# Shaping a minibinder around a loop phenylalanine

A phenylalanine on a loop is the landmark of this site on a carboxypeptidase family protein from Dyadobacter. Its large, nonpolar ring offers a surface for a binder's helices to enclose.

The target sequence, possibly one domain of the protein, is: MKRRQLLKLLGLASPTLLIAASCKEKLPTSPTIVTGKIIDEKGLPLEGAGLRLSGTNWKGFTPVPTFLSVTAESDKDGNYKLSQLIPKDTEVVSILSMATDKVPTGNQGYVPYVSRNNSFVPETAPVDIARENWGKTTTLNYQFIKQ

The starting binder, a helical protein of 94 residues, is: DEEEEEEIKELLRKILKSSKKLQKILEKFAEIGDEEEVEELDKKVKKEIKKVLKKEKKPVKKLFKLLGAEDEVKTEEKEEKALARYLWRYHQAQ

Predicted structure:
């Protein structure tokens, strides 16, 4: 029990506290990669579903993009891959679903759900890639539900 | 958790709909490419966020509680910025 508490304390050096006290960290030299599987409402692989990876710098109350147009569509097996070297001045890296010709989204199309804690929840906002995972591979699965 | 996420979505929708001016500002963000326009829009967003916080005080407090963000929004400035960020991210996902 005490070792688990100690490991939690060491692992819970809050990113918020570190950001508040630390100098700007060195950007990774390897790509940030997001991969995963997109399935439909029946749990079957969904081909042609779209995702976008973007980077932003928040200037007060508005986002300023540091990169855009990093997109992917799922293949016949439902797999996708996004890859980007994170440029300087990027504060937040996030992934968001997007409509494609094959898989429209919104009120008349598919409704995206994203994996969280081993279950799918509605995509109410972009999903952030934690700074510690920049330059690494993150797995993120989606379920697009047709209405 | 699915019920909680739907409640968060409904709160964000309600809060954003309380200001048609803010909605119009957020719709234009995808067109911004000039730093000067960003600064002007930043001022407008800040102004509208202050109005929304006064108008929708209870829904906003409930939103931050559901998001687990109560410790992050203990000052008025942090609350304003957090709300703007969550509303923009919600709008982007629509």
């Amino acid at each position: 029990m005490k070792r688990r508490q100690l490991l939690k304390l060491l692992g819970l050096a809050s990113p918020t506290l570190l950001i508040a006290a630390s100098c700007k960290e060195k950007l990774p030299t390897s790509p940030t990669i997001v991969t995963g599987k997109i399935i439909d409402e029946k749990g079957l692989p969904l081909e042609g579903a779209g995702l976008r990876l973007s980077g932003t710098n928040w200037k007060g109350f508005t986002p300023v993009p540091t990169f855009l147009s990093v997109t992917a569509e799922s293949d016949k097996d439902g797999n996708y891959k996004l890859s980007q070297l994170i440029p300087k001045d990027t504060e937040v890296v996030s992934i968001l679903s997007m409509a494609t010709d094959k898989v429209p989204t919104g009120n008349q199309g598919y409704v995206p759900y994203v994996s969280r804690n081993n279950s799918f929840v509605p995509e109410t906002a972009p999903v952030d890639i934690a700074r510690e995972n920049w330059g690494k591979t993150t797995t993120l699965n989606y379920q697009f539900i047709k209405q | 958790d699915e019920e909680e996420e739907e409640e968060i979505k409904e709160l964000l929708r309600k809060i954003l709909k309380s200001s048609k001016k803010l909605q119009k500002i957020l719709e234009k963000f995808a067109e911004i490419g000039d730093e000067e326009e960003v600064e002007e829009l930043d001022k407008k967003v800040k102004k509208e966020i202050k109005k929304v916080l006064k108008k929708e005080k209870k829904p906003v407090k409930k939103l931050f509680k559901l998001l687990g963000a109560e410790d992050e929004v203990k000052t008025e400035e942090k609350e304003e910025k957090a709300l703007a960020r969550y509303l923009w991210r919600y709008h982007q996902a629509q």

That phenylalanine is target F61, and it lies between binder helices 3 and 6. Helix 6 also reaches the target's W58 and a second loop, E123 to D128. All structures and binding outcomes here are computed, with none measured. A script chooses the swaps, and each design is compared with the current lead, initially the starting binder. Swapped positions always belong to the binder.

## Design 1

We swap E to K at position 6, in helix 1, where the glutamate grazes target P122. The change is predicted to be neutral, so the lead stays. K6 has no lasting contact, while binder E5 gains a hydrogen bond to target T124. This position is probably too peripheral for its charge to matter.

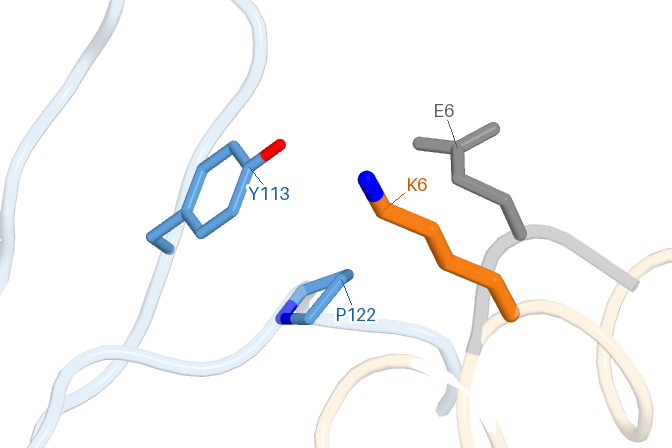
E to K at position 6 near target Y113 and P122, with the old side chain gray, the new one orange and target residues blue. In every panel, a dashed line is a polar contact in that particular model; some don't hold up in repeat predictions, and the text doesn't count them.

## Design 2

The swaps are K to G at position 9, D to Q at 42, R to H at 85 and R to Q at 89. K9 rests on target T124, D42 hydrogen-bonds to the target backbone at F61 and T62, and R85 lies against W58. R89 bonds to the target's P126 backbone and forms a salt bridge with D128.

Predicted affinity decreases sharply, and no reliable binding arrangement emerges. With so many contacts disturbed, no single swap can be blamed.

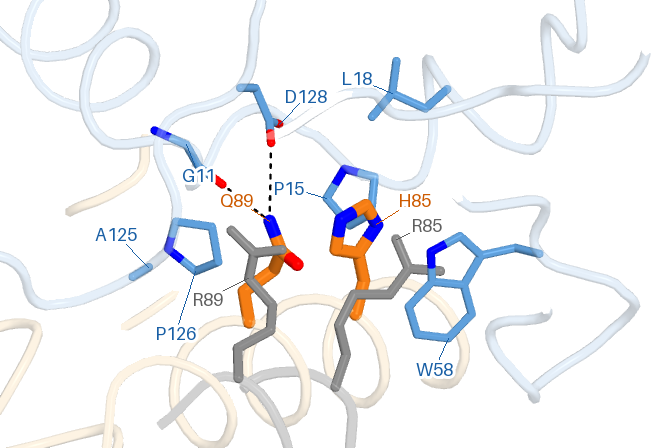
R to Q at position 89 and R to H at 85, with target W58, P126 and D128.

## Design 3

R to M at position 89 comes alone, replacing the helix 6 arginine that engages target P126 and D128. This is predicted to be severely damaging, and the binder cannot be placed with confidence. Methionine is long but lacks arginine's charge and hydrogen-bond donors, suggesting that those polar interactions anchor the helix.

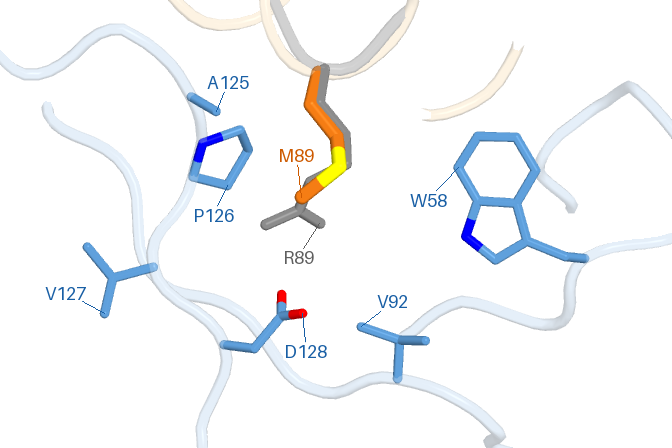
R to M at position 89, overlaid on the lead's pose near target P126 and D128.

## Design 4

Helix 6 receives E to Q at position 80, which lies against target F61, and Y to V at 90, which brushes T124. The pair is predicted to diminish binding. Q80 still meets F61 and V90 loses touch, while the binder moves and its L67 reaches target L7. Either swap could be responsible.

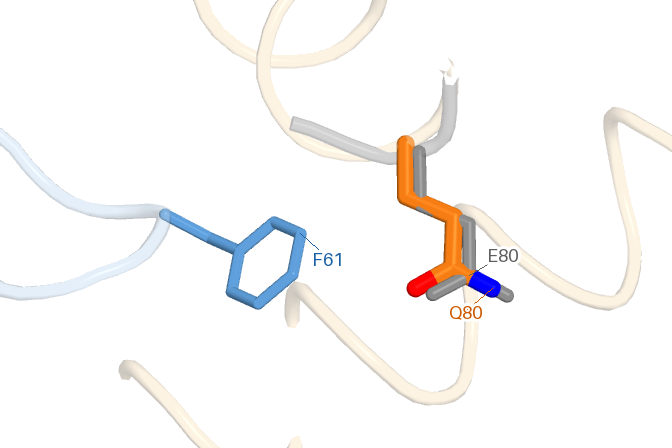
E to Q at position 80 beside target F61, with the old binder overlaid on the new pose.

## Design 5

We try D to L at position 42, which bonds to the target's F61 loop, and A to E at 93, which sits against target T124 and A125. The combination is predicted to be strongly deleterious and yields no trustworthy pose. Leucine's side chain cannot hydrogen-bond, and glutamate may crowd the alanine's space, but their effects cannot be separated.

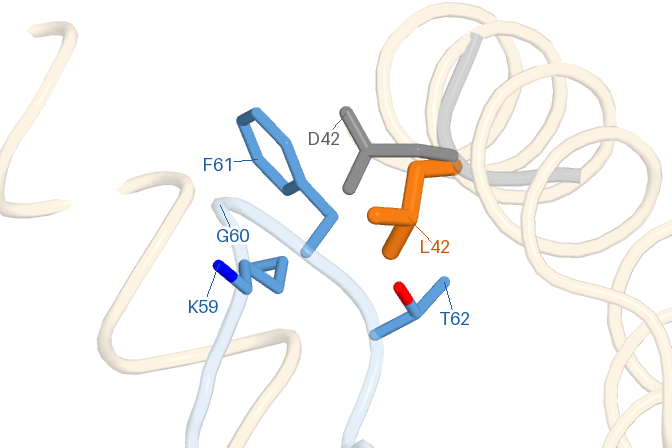
D to L at position 42, overlaid on the lead's pose near target F61 and T62.

## Design 6

Next come E to L at position 2, which has no regular target contact, and D to N at 42, on the F61 loop. Predicted affinity increases, and this becomes the current lead. L2 makes no stable contact. N42 touches target F61 and bonds to its backbone, while its own backbone bonds to T62. A neutral residue may suit this loop better, although neither swap is isolated.

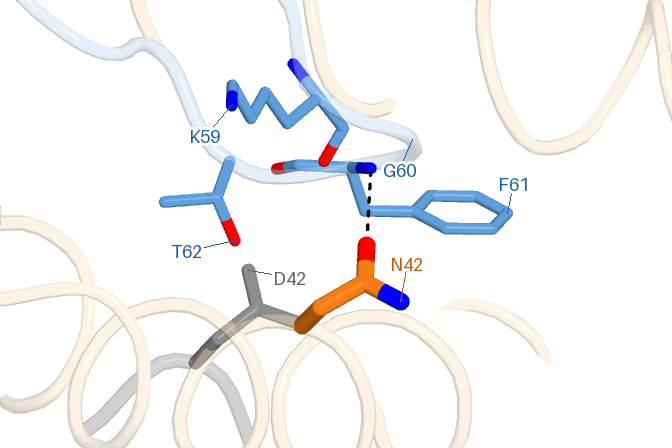
D to N at position 42, with target K59 through T62.

## Design 7

N to G at position 42 removes the side chain that meets target F61. The swap is predicted to boost binding and is carried forward. G42 keeps the backbone hydrogen bond to T62. Binder V38 now makes one too, and R89 gains contact with target A125. The extra room plausibly lets helix 3 settle closer to the loop.

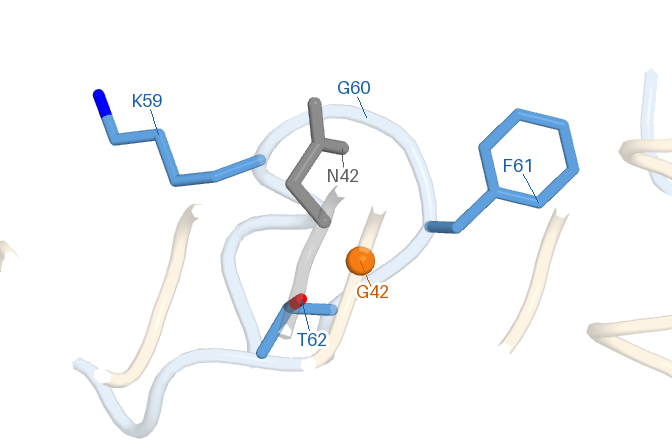
N to G at position 42, beside target F61 and T62.

## Design 8

In helix 5 we swap E to D at position 72, which skims target K8 and T16. This is predicted to be tolerated, without gain, and the lead is unchanged. The shorter aspartate loses those faint contacts, so they probably contribute little.

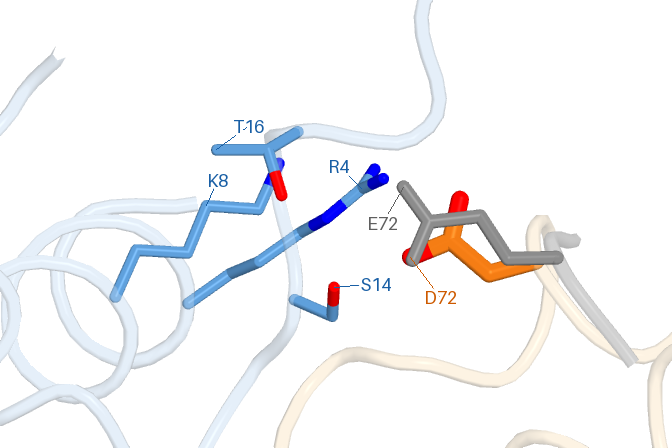
E to D at position 72, near target K8 and T16.

## Design 9

This design combines F to Y at position 29, E to N at 72, A to L at 84 and Y to R at 90. F29 lies against target T62 and P63, and A84 against F61; the other two make only glancing contacts.

Predicted affinity falls steeply. Y29 adds target V64, P65 and a hydrogen bond to the P63 backbone, and L84 reaches W58. However, the binder repositions, losing its contacts from L2 to V121, K9 to T124 and V38 to K59. Added bulk may disturb the overall fit.

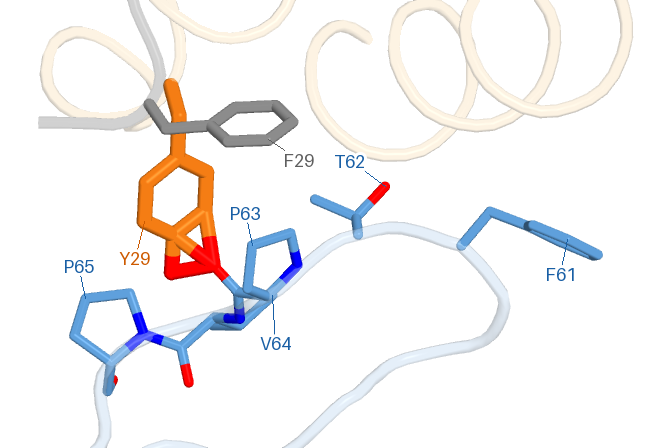
F to Y at position 29, with target F61 through P65.

## Design 10

A to S at position 93 adds a hydroxyl where the alanine meets target T124 and A125. The swap is predicted to be highly damaging. S93 hydrogen-bonds to the backbone of both residues, but binder R89 loses contact with A125. Perhaps this snug spot favors a plain methyl group, and the new bonds do not repay the cost of burying a polar atom.

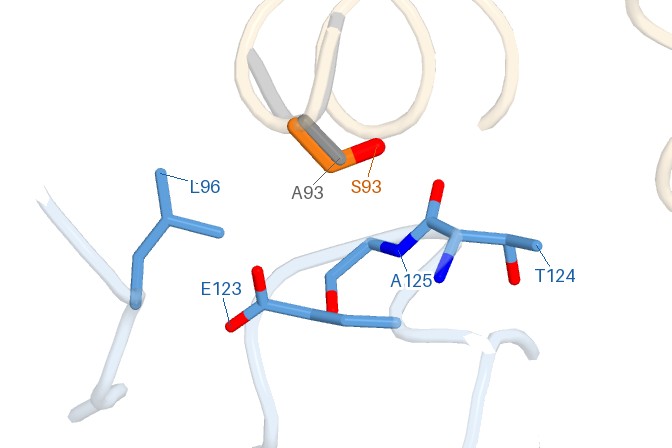
A to S at position 93, beside target T124 and A125.

## Design 11

We swap D to S at position 1, a terminal residue with no persistent target contact. Predicted affinity is essentially unchanged, and the lead stands. Serine also stays clear of the target, which probably explains the indifference.

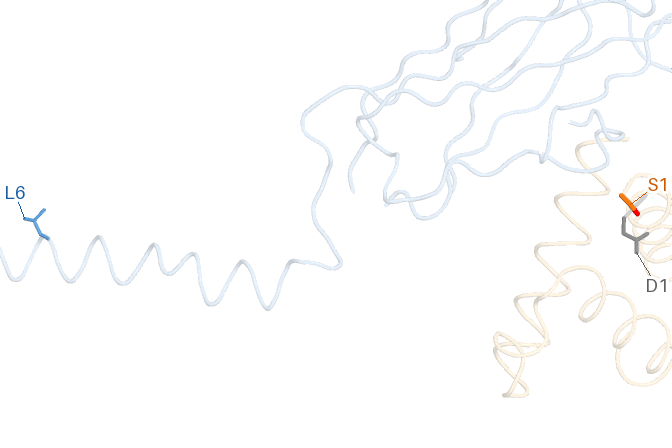
D to S at position 1, shown with target L6.

## Design 12

The swaps are L to I at position 2, K to S at 46, A to G at 69 and R to Y at 85. L2 touches target V121, K46 touches F61 and R85 touches W58, while A69 has no partner.

Together they are predicted to diminish binding greatly. Y85 keeps W58, reaches target P15 and L18, and hydrogen-bonds to D128 and the A13 backbone. S46 retains F61, but I2 only grazes V121, and binder R89 loses A125 as the complex rearranges. The tyrosine's new partners may come at the expense of the original fit, though any swap could contribute.

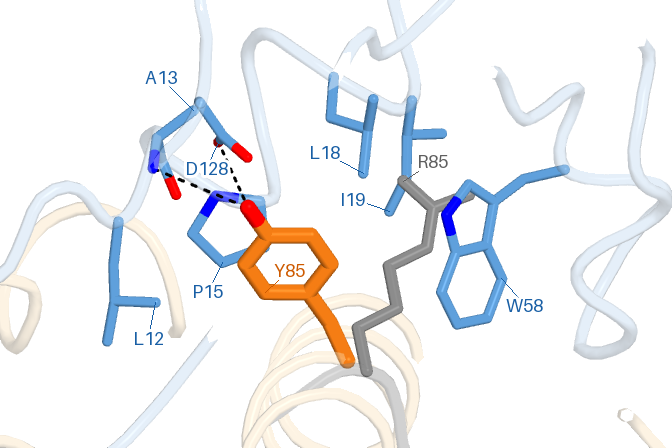
R to Y at position 85, among target A13, P15, L18, W58 and D128.

## Design 13

K to L at position 46 and E to R at 80 replace residues that both flank target F61. The result is predicted to be very deleterious, with no dependable docking. The original lysine and glutamate may complement each other around the ring, an arrangement these swaps would break.

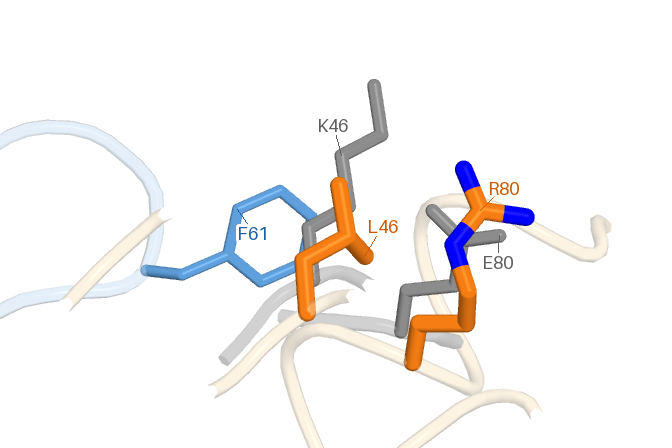
K to L at position 46 and E to R at 80, around target F61.

## Design 14

Q to N at position 92 shortens a side chain that rests on target P126. Predicted affinity decreases substantially. N92 leaves P126 and only brushes L96, and binder R89 loses A125. Since the amide is retained, glutamine's extra reach is the likely difference.

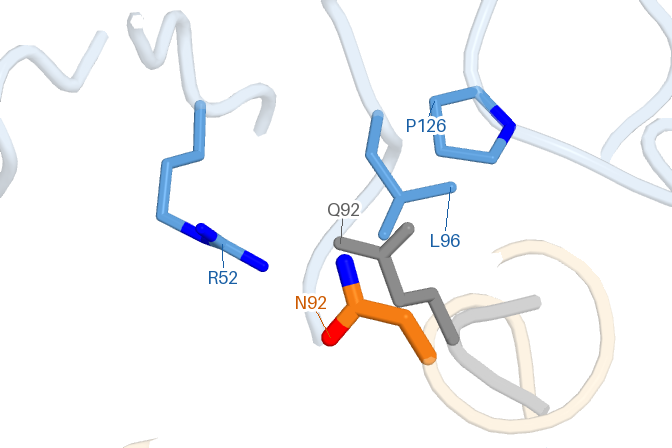
Q to N at position 92, with target L96 and P126.

## Design 15

We combine D to S at position 1, E to D at 4, G to S at 42 and D to E at 71. G42 bonds through its backbone to target T62, E4 grazes R3 and L7, and the others have no partners.

The set is predicted to be beneficial and becomes the current lead. S42 keeps the T62 bond, touches F61 and bonds to its backbone. The other new residues make no lasting contact. Serine's compact hydroxyl is a plausible explanation, but it is not tested alone.

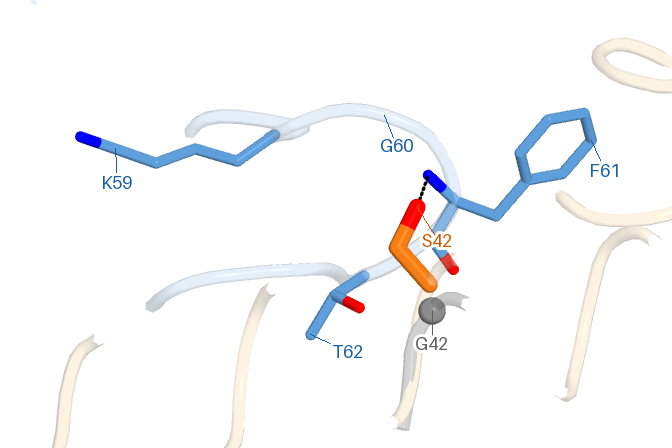
G to S at position 42, beside target F61 and T62.

## Design 16

Here we make S to N at position 42 and A to M at 84, both in contact with target F61. Predicted affinity decreases. N42 bonds to the target backbone at K59, F61 and T62, and M84 still meets F61. The binder slides, gaining hydrogen bonds through E5 but losing V38's bond to T62 and R89's packing against P126. Larger side chains may crowd the loop.

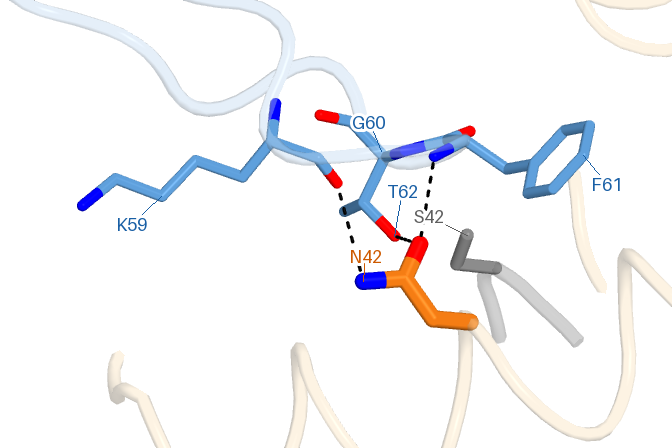
S to N at position 42, with target K59 through T62.

## Design 17

The swaps are K to R at position 9, F to Y at 29, V to I at 45 and K to E at 81. K9 meets target T124, F29 meets T62 and P63, and V45 and K81 border F61.

This is predicted to be heavily damaging. R9, I45 and E81 keep their partners, but Y29 only skims T62. In the altered pose, binder V38 loses its T62 bond and Q92 leaves P126. Tyrosine at 29 is again a suspect, though never tested by itself.

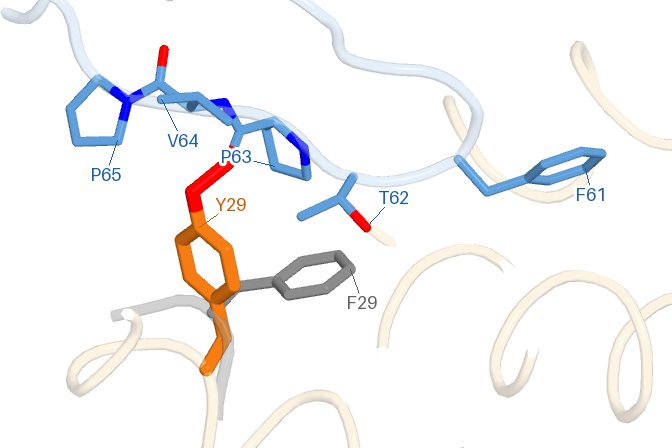
F to Y at position 29, near target T62 and P63.

## What this target wants

The best binder is design 15, with predicted affinity far above the start and a confidently modelled interface. It carries S1, L2, D4, S42 and E71.

Its sequence is: SLEDEEEIKELLRKILKSSKKLQKILEKFAEIGDEEEVEELSKKVKKEIKKVLKKEKKPVKKLFKLLGAEEEVKTEEKEEKALARYLWRYHQAQ

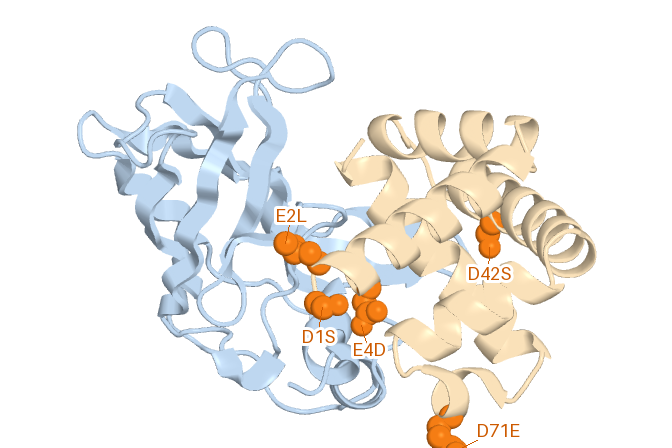
The whole final complex, with the target pale blue, the binder pale orange and side chains that differ from the start as orange spheres.

The predictions favor enclosing target F61 with binder V45, K46, E80, K81 and A84. Position 42 does best when small and uncharged, with its backbone and that of V38 bonding to target T62. Binder F29 and W88 cover the neighboring P63, and W88 and R85 lie against W58.

At the second loop, single swaps give the clearest evidence. The predictions favor arginine at 89 for its charge and hydrogen bonds to D128 and P126, glutamine at 92 to reach P126, and alanine at 93 against T124 and A125. Positions 1, 6 and 72 tolerate the changes tried.

Avoid neutralizing 89, shortening 92 or making 93 polar. More tentatively, avoid extra bulk around F61. Additional hydrogen bonds can accompany weaker predicted binding, so judge each swap by whether both target loops remain well seated.